Substitutions in a minibinder against a Propioniciclava pyridoxamine 5'-phosphate oxidase family protein

Target, a pyridoxamine 5'-phosphate oxidase family protein from Propioniciclava: MIPGYFVTIDADECLRLLGEGTIGRVAWVSSRGLQVLPVSYTLVGDAVVFTVAEGTILGELSRPTKVAFEVDDLDTQTATGWSVLAQGETTPFAGDKEALKSLPWVPGHQDIPIAVELSFLAGRSVSAESD

Starting binder: SRFDELIDKFRNGELSDDEIRELIFFIRNAPDYAIDAIRDLSDDEKVELASLILVHSFFDAFFGFSQ

Predicted complex (target, then binder):
Amino acid sequence: MIPGYFVTIDADECLRLLGEGTIGRVAWVSSRGLQVLPVSYTLVGDAVVFTVAEGTILGELSRPTKVAFEVDDLDTQTATGWSVLAQGETTPFAGDKEALKSLPWVPGHQDIPIAVELSFLAGRSVSAESD
Amino acid sequence: SRFDELIDKFRNGELSDDEIRELIFFIRNAPDYAIDAIRDLSDDEKVELASLILVHSFFDAFFGFSQ
């Protein structure tokens, strides 16, 4: 069902919004049920990239896993917002490590960079006041 | 069970908005049998369920913020 208060965002704009964001939420069915966790990320080509730590529930994503990923924003002054949903499968990140320099790094910790090759992308813009 | 009915409706694309809220409530309060049922979904169904949760959580936050 499509709510009457939103506008679909085309794919190019969805990619632009993903490229501007820094924190998103990854969701998947884990060994312990459905997980929704925030991650710092960067967009490299058509892939969402973030790091996971061994021994955590996020560490499961170092094995190929189909995930959903979402980035959003709410503007309190205009009562508007947008949300971009992405889907894909996790793989080890094999690209240039310079692309990862914006991600948080803790010396002495073993973080594994993960890429989600996007196979689906959909965005919505919403408003409470003008519609 | 009601949960099984909701999962069947999810698989068939037949959930209403109220039924989506119900399903999310069950998942958030996930008893052991719900965890097992979710684990038995196909990979495509798992990603669609995860997507449903993410999108619905955004709309809940937006409506709560805008009230």

All structures and binding outcomes described here were computed, not measured.

The first mutant of the binder combined D43T, K46L and E48D, all in its fourth helix. Asp43 had rested against the target's Lys66, Lys46 had touched Val29, and Glu48 had hydrogen-bonded to Gln87. When these substitutions were introduced into the starting design, predicted binding declined steeply, and the binder could not be placed with confidence. Removing an acid near Lys66 and shortening the side chain that reached Gln87 may both have hurt, but their effects could not be separated.

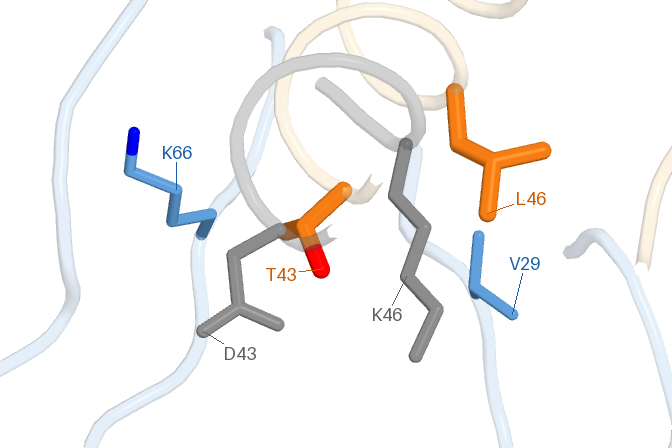
D43T and K46L near the target's Val29 and Lys66, with old side chains in gray, new ones in orange and target residues in blue. In every panel, a dashed line is a polar contact in that particular model; the text goes by what most predictions agree on, which may be fewer bonds.

The next mutant paired E48F with F58R. Glu48 had bonded to the target's Gln87, while Phe58 had nestled among its Asp72, Leu74, Trp82, Ser83 and Val126. The pair, when placed in the starting design, shifted predicted binding unfavorably. Phe48 made no lasting contact. Arg58 formed a salt bridge with the target's Asp72 but also lay against the like-charged Arg25. The salt bridge apparently did not make up for that repulsion, the lost aromatic packing and the missing hydrogen bond.

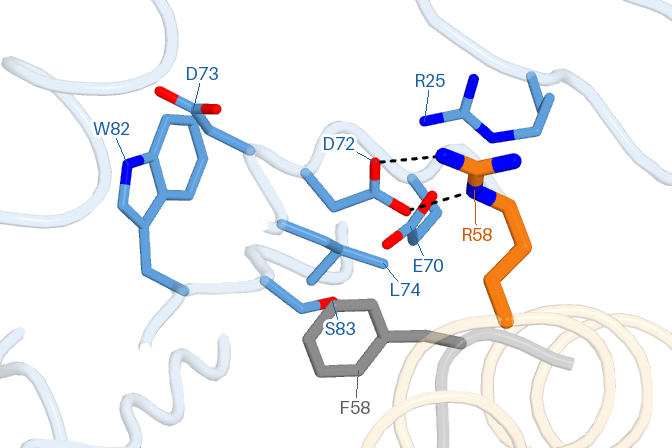
F58R with the target's Arg25, Asp72, Leu74 and Trp82.

F58R was also combined with A50L, at a position where the binder's small alanine had sat against the target's Ala27. When these were introduced, the modelled complex was much weaker. Arg58 again lay by Asp72 and Arg25. Leu50 reached the target's Trp28 as well as Ala27, but the binder's Val47 and Ile53 lost touch with Ala68 and Leu34, respectively. The larger side chain may have wedged the helix away from the target's strands.

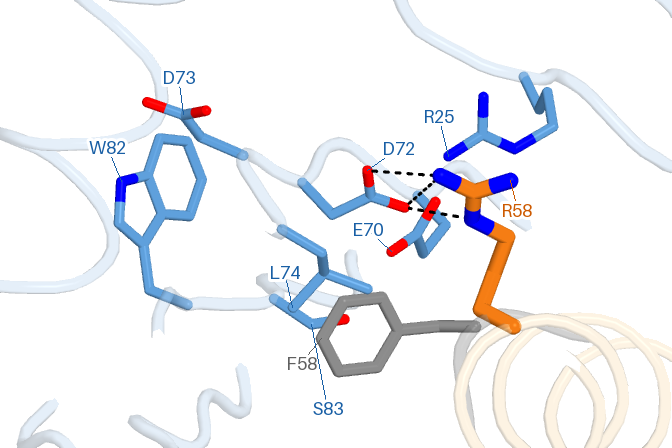
F58R among the target's Arg25, Glu70, Asp72 and Trp82.

I38M and F59W changed Ile38, which lay against the target's Val29 from the binder's third helix, and Phe59, which leaned on Arg124 from the fourth. When they were introduced into the starting design, predicted binding held steady, and they were not kept. Trp59 spread across the target's Phe6, Ser83, Arg124 and Val126, whereas Met38 only grazed Val29, Gly33 and Leu34. A gain at one site may have offset a loss at the other.

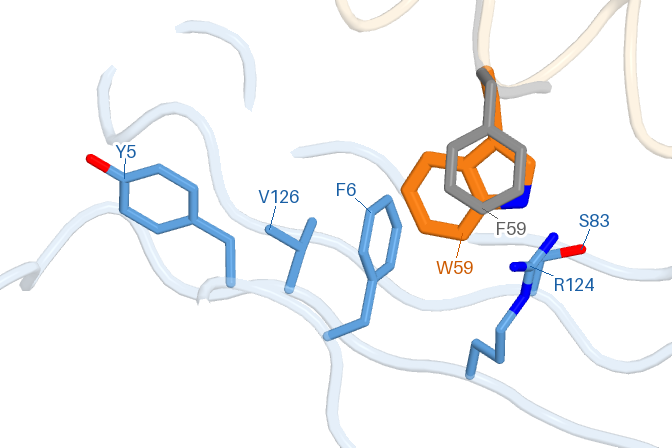
F59W beside the target's Phe6, Ser83, Arg124 and Val126.

K46R and L54Y came next. The binder's Lys46 had touched the target's Val29, and Leu54, in the middle of the fourth helix, had fitted against Ala27, Ala68, Phe69, Glu70 and Leu85. These substitutions, when placed in the starting design, moved predicted binding sharply for the worse and left no reliable model of the complex. Arginine preserved the charge at 46, so the likelier cause was a rigid, bulky tyrosine in a space suited to leucine.

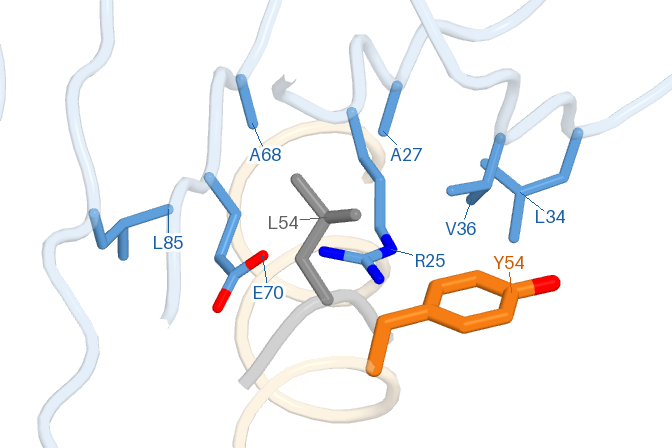
L54Y with the target's Arg25, Ala27, Ala68, Glu70 and Leu85.

Another mutant carried K46L, L54R and F58Y, altering the binder residues that faced the target's Val29, the patch around Ala68 and the site beside Trp82, respectively. When they were introduced, the complex was predicted to be far weaker, and the binder's position was uncertain. Arg54 would have brought a charge onto a largely nonpolar patch near the target's Arg25, a plausible penalty, although the other changes could have contributed.

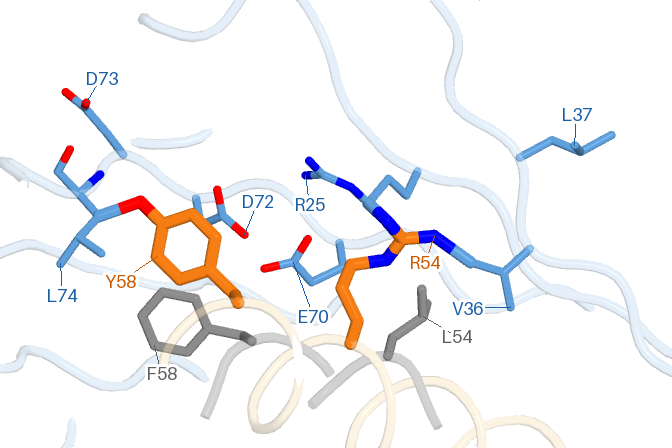
L54R and F58Y near the target's Arg25, Glu70, Asp72 and Leu74.

D17E and F65I lay far apart in the binder's sequence. Asp17, in the second helix, had no regular partner on the target, while Phe65, at the end of the fourth, touched Thr76 and Ala79. When the pair was introduced into the starting design, predicted binding improved. Glu17 also stayed free of steady contacts, and Ile65 settled against the target's Leu74 and Thr76. A compact, branched side chain may have suited Leu74 better, though neither change was tested alone. Both were carried forward in what became the best design so far.

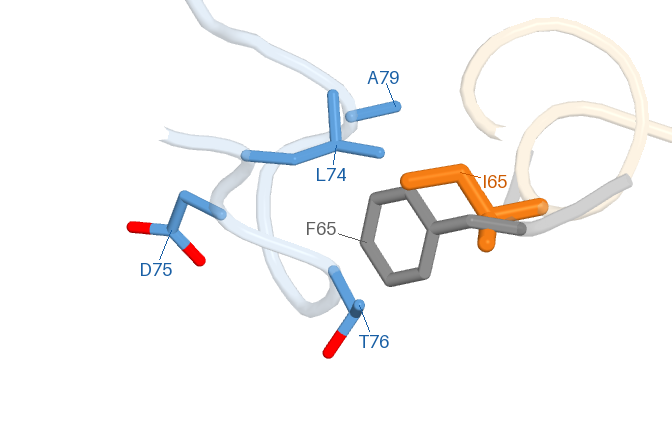
F65I beside the target's Leu74, Thr76 and Ala79.

L54D and F58Y replaced the binder's leucine over the target's Ala27, Ala68 and Leu85 and its phenylalanine beside Leu74 and Trp82. The two, when placed in the best design so far, shifted predicted binding very unfavorably, and no dependable bound arrangement emerged. Aspartate would have offered less nonpolar surface and put a negative charge near the target's Glu70, which probably mattered more than the added hydroxyl at 58.

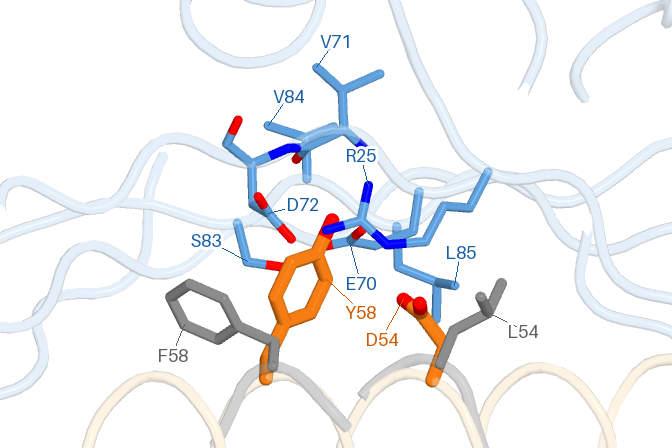
F58Y and L54D laid onto the earlier design's pose, near the target's Glu70, Asp72, Ser83 and Leu85.

S16N changed a binder loop residue with no steady target contact, and the accompanying A61L enlarged an alanine that just brushed the target's Leu74. When they were introduced, the modelled complex was essentially no different, and the mutant was set aside. Leu61 pressed against Leu74, but the binder's Phe62 lost that same partner and Leu54 lost Leu85. The extra bulk seemed to redistribute the packing without improving it.

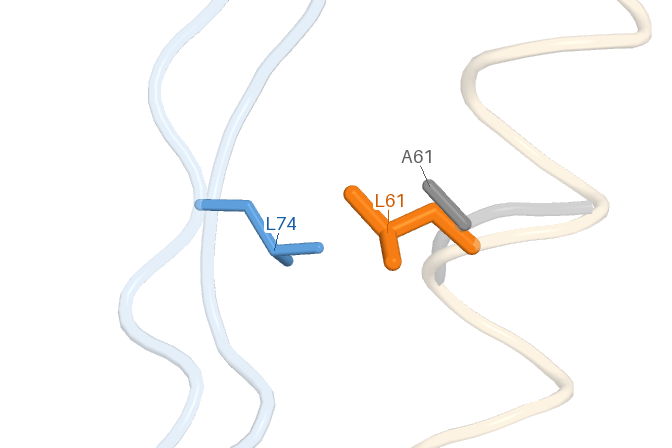
A61L next to the target's Leu74.

L54G, F58Y and A61S altered successive turns of the binder's fourth helix, where Leu54 covered the target's Ala27 and Ala68, Phe58 met Trp82, and Ala61 skimmed Leu74. When they were introduced into the best design so far, predicted binding fell drastically, with no trustworthy placement of the binder. Glycine removes the side chain and tends to destabilize helices, making L54G a likely cause. F58Y had only appeared alongside changes at 54, so its own effect remained unknown.

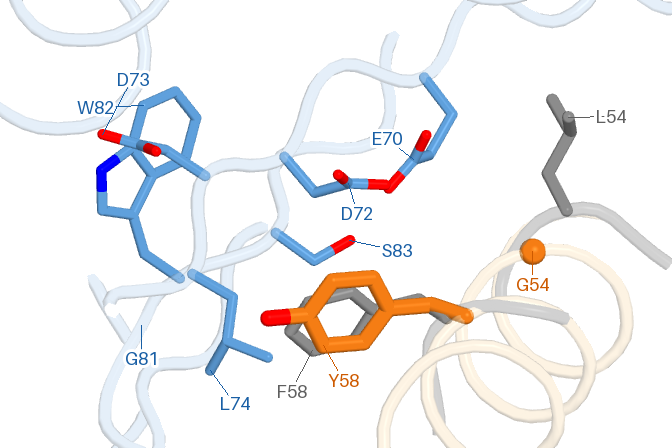
F58Y and L54G with the target's Glu70, Asp72, Leu74 and Trp82.

V47K, V55F and F62L ran along the same helix. Val47 had contacted the target's Lys66, Val67, Ala68 and Gln87, Val55 had met Leu85, and Phe62 had covered Leu74 and the stretch from Val126 to Ala128. The set, when placed in the best design so far, had a strongly unfavorable effect on predicted binding, and the complex could not be modelled confidently. A lysine beside the target's Lys66, crowding at Leu85 and the loss of the ring at 62 were all possible reasons.

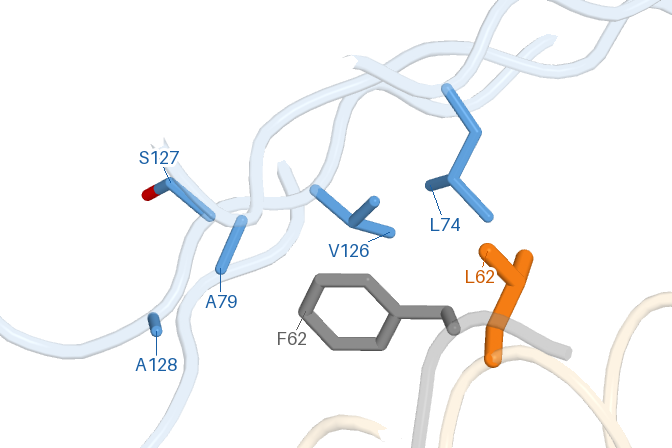
F62L laid onto the earlier design's pose, with the target's Leu74, Ala79, Val126, Ser127 and Ala128.

I35Q, R39Y and D44E were tried together. In the binder's third helix, Ile35 had touched the target's Arg32 and Gly33, and Arg39 had hydrogen-bonded to the backbone of Ser31. In the fourth, Asp44 had formed a salt bridge with Lys66. When the substitutions were introduced, the predicted complex was about as tight as before, and they were not retained. Gln35 kept the old contacts and took over the bond to Ser31, Tyr39 lightly brushed Val29 and Ser30, and Glu44 lost the salt bridge. This edge of the interface appeared tolerant of change.

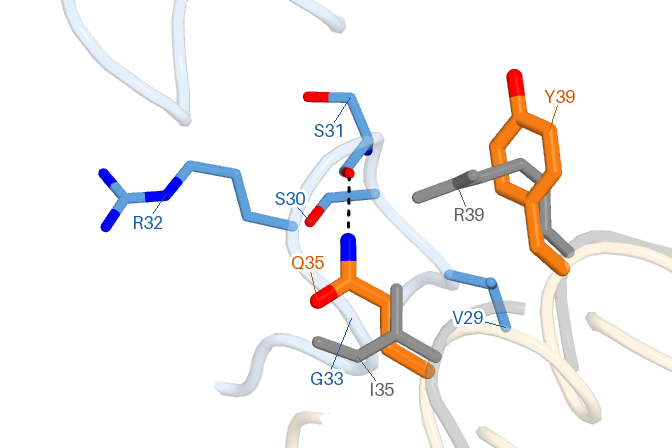
I35Q and R39Y along the target's Val29 to Gly33.

S16N returned together with F62Y and G64R. The binder's Ser16 and Gly64 had no lasting target contacts, while Phe62 lay against Leu74, Val126, Ser127 and Ala128. When these were introduced into the best design so far, predicted binding improved. Tyr62 kept its ring against Leu74 and Val126 and hydrogen-bonded to the target backbone at Ala79, Ser127 and Ala128. Adding a hydroxyl within reach of backbone groups was the likeliest source of the gain, since Asn16 and Arg64 found no steady partners, though replacing glycine may also have stabilized the helix. All three were carried forward.

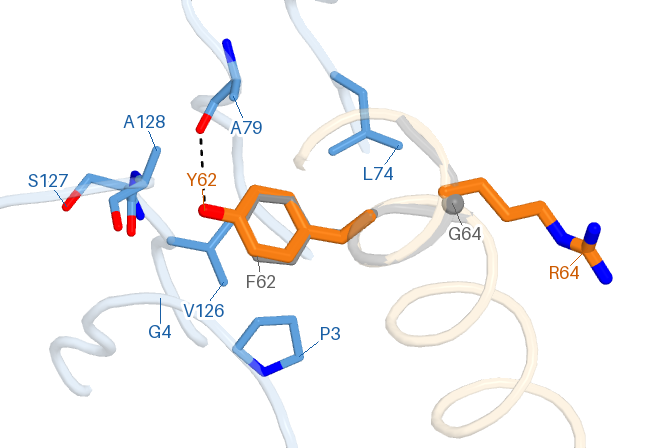
F62Y and G64R near the target's Leu74, Ala79, Val126, Ser127 and Ala128.

R21I, I24T and R28L lay in the binder's second helix, and none of the original residues consistently touched the target. These substitutions, when placed in the best design so far, left predicted binding about where it was and were dropped. Only Leu28 approached the target, glancing off Leu34, which suggested that these positions contributed little to the interface.

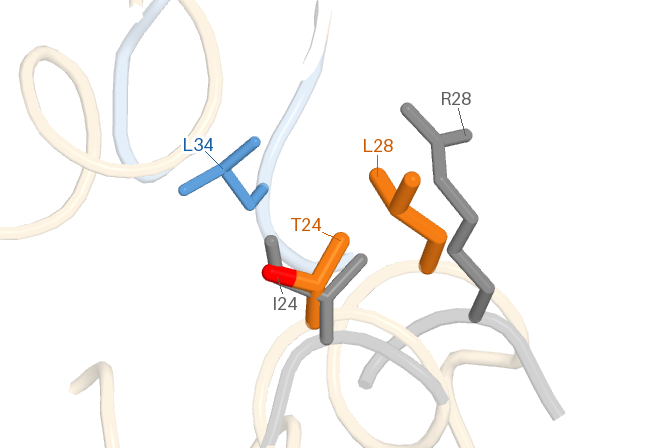
R28L and I24T with the target's Leu34.

The next mutant combined I38D, A61I and S66R. The binder's Ile38 had rested on the target's Val29, Gly33 and Leu34, while Ala61 and Ser66 had only grazed Leu74 and Ala79, respectively. When they were introduced, the modelled complex was weaker. Asp38 retained only Val29, and Ile61 still scarcely reached Leu74. Arg66 lay against Ala79 and Ala128 and bonded to the latter's backbone, but the binder's Tyr62 lost its bond to Ala79. Putting a charge on the nonpolar patch by Val29 and disturbing Tyr62 probably outweighed the new contacts.

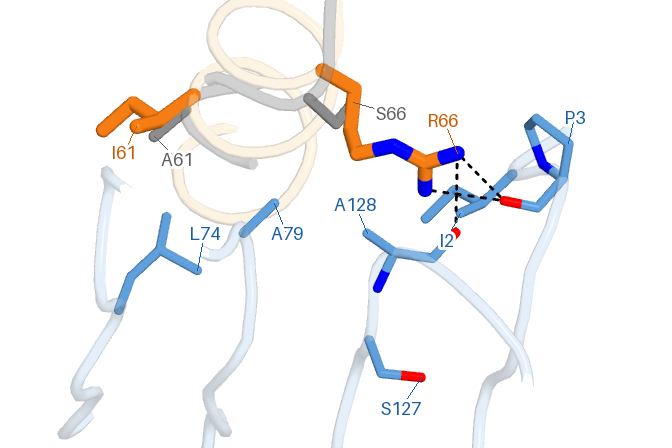
S66R and A61I near the target's Leu74, Ala79, Ser127 and Ala128.

R21I was then paired with E45G, in the binder's fourth helix. Neither Arg21 nor Glu45 had a steady target contact. When the pair was introduced into the best design so far, predicted binding declined. The new residues also stayed clear of the target, and the binder's Ile35 slipped off Gly33, which hardly explained the result. As R21I had been tolerated in an earlier mutant, a glycine loosening the main binding helix was the more plausible cause.

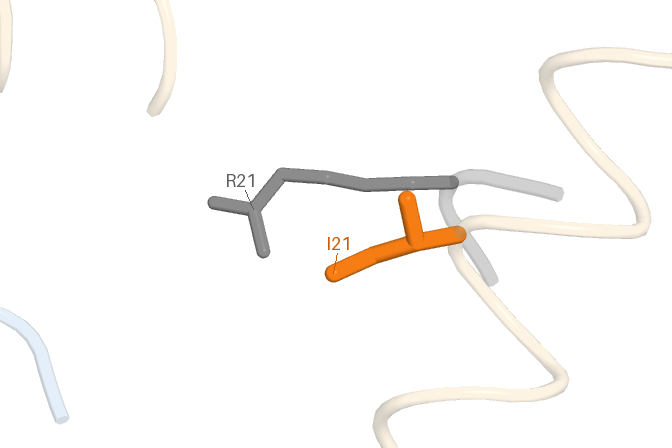
R21I, with no target residue close enough to be drawn.

I20S, L54M and F63K followed. The binder's Ile20 had made no regular target contact, Leu54 had lain against Ala27, Ala68, Phe69, Glu70 and Leu85, and Phe63 had touched Pro3. The substitutions, when placed in the best design so far, left predicted binding roughly unchanged and were not adopted. Met54 kept most of leucine's partners, exchanging Leu85 for Arg25, and Lys63 still met Pro3. Unlike the earlier replacements at 54, methionine is nonpolar, flexible and close to leucine in size, which probably explained the tolerance.

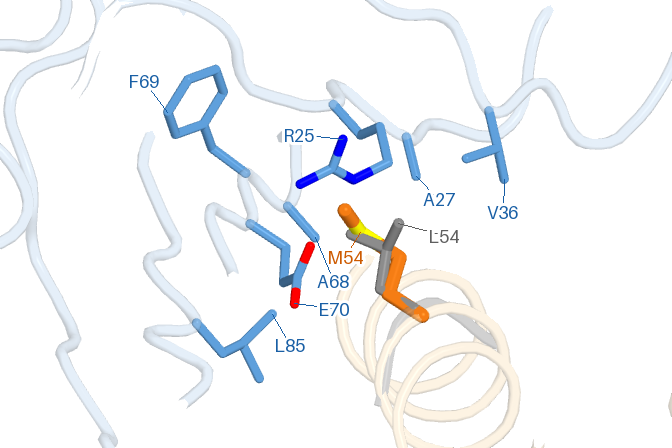
L54M with the target's Arg25, Ala27, Ala68, Glu70 and Leu85.

L54M was next combined with S51A and F59Y. The binder's Ser51 had touched the target's Leu85 and hydrogen-bonded to Gln87, Leu54 had occupied the patch around Ala68, and Phe59 had contacted Phe6 and Arg124. When these were introduced, the complex was predicted to be much weaker. Ala51 kept Leu85 but lost the hydrogen bond, and Met54 reached toward Arg25 and Val36. Tyr59 gained a bond to the backbone of Phe6, yet the binder shifted, and its third helix lost contact with Arg32 and Gly33. The serine may have been helping to hold the binder in register.

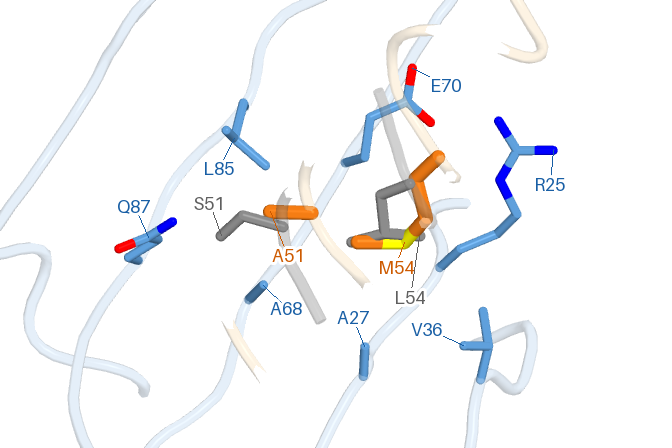
L54M and S51A near the target's Arg25, Val36, Leu85 and Gln87.

Another mutant joined R21I, S51A and L54M, again changing the binder's noncontacting Arg21, the serine bonded to the target's Gln87 and the leucine over Ala68. When they were introduced into the best design so far, predicted binding dropped severely, and no convincing bound position was found. R21I and L54M had each been tolerated in other mutants, so suspicion again fell on losing the Ser51 hydroxyl. S51A was never tested without L54M, however, and the combination may have been responsible.

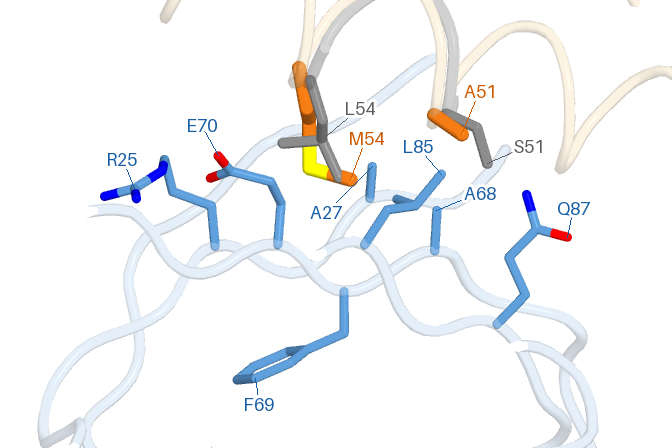
L54M and S51A with the target's Ala27, Ala68, Leu85 and Gln87.

The best design overall carried S16N, D17E, F62Y, G64R and F65I. It was predicted to bind better than the starting design, with a confidently modelled interface in which the binder's Glu17 also touched the target's Met1.

Final binder: SRFDELIDKFRNGELNEDEIRELIFFIRNAPDYAIDAIRDLSDDEKVELASLILVHSFFDAYFRISQ

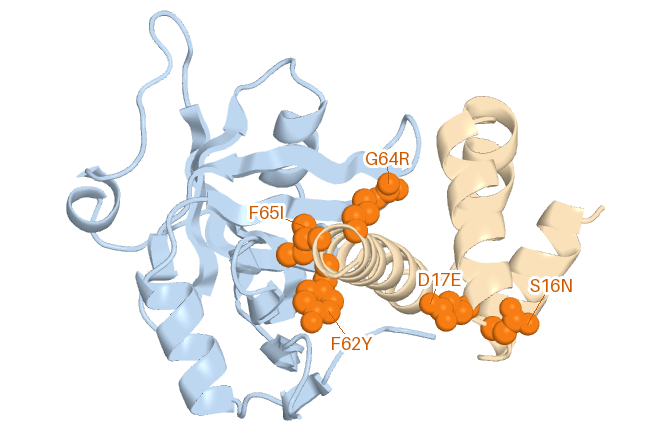
The final complex, with the target in pale blue, the binder in pale orange and the side chains that differ from the start as orange spheres.

The predictions favored an intact fourth helix laid across the target's strands. At its center, they favored leucine or methionine at binder position 54 over the target's Ala27 and Ala68, and phenylalanine at 58 beside Leu74 and Trp82. The best design also kept small residues at 47, 50 and 55, serine at 51 and glutamate at 48 to bond with the target's Gln87, and a nonpolar residue at 38 against Val29 and Leu34. At the helix's end, the improved mutants placed tyrosine at 62, within reach of the target backbone, and isoleucine at 65 against Leu74.

The predictions disfavored mutants with charge, an aromatic ring or glycine at 54, arginine at 58, alanine at 51, aspartate at 38 or glycine at 45. Extra bulk at 59 or 61 added contacts without a predicted gain. Because substitutions were always tested in groups, these preferences remained inferences.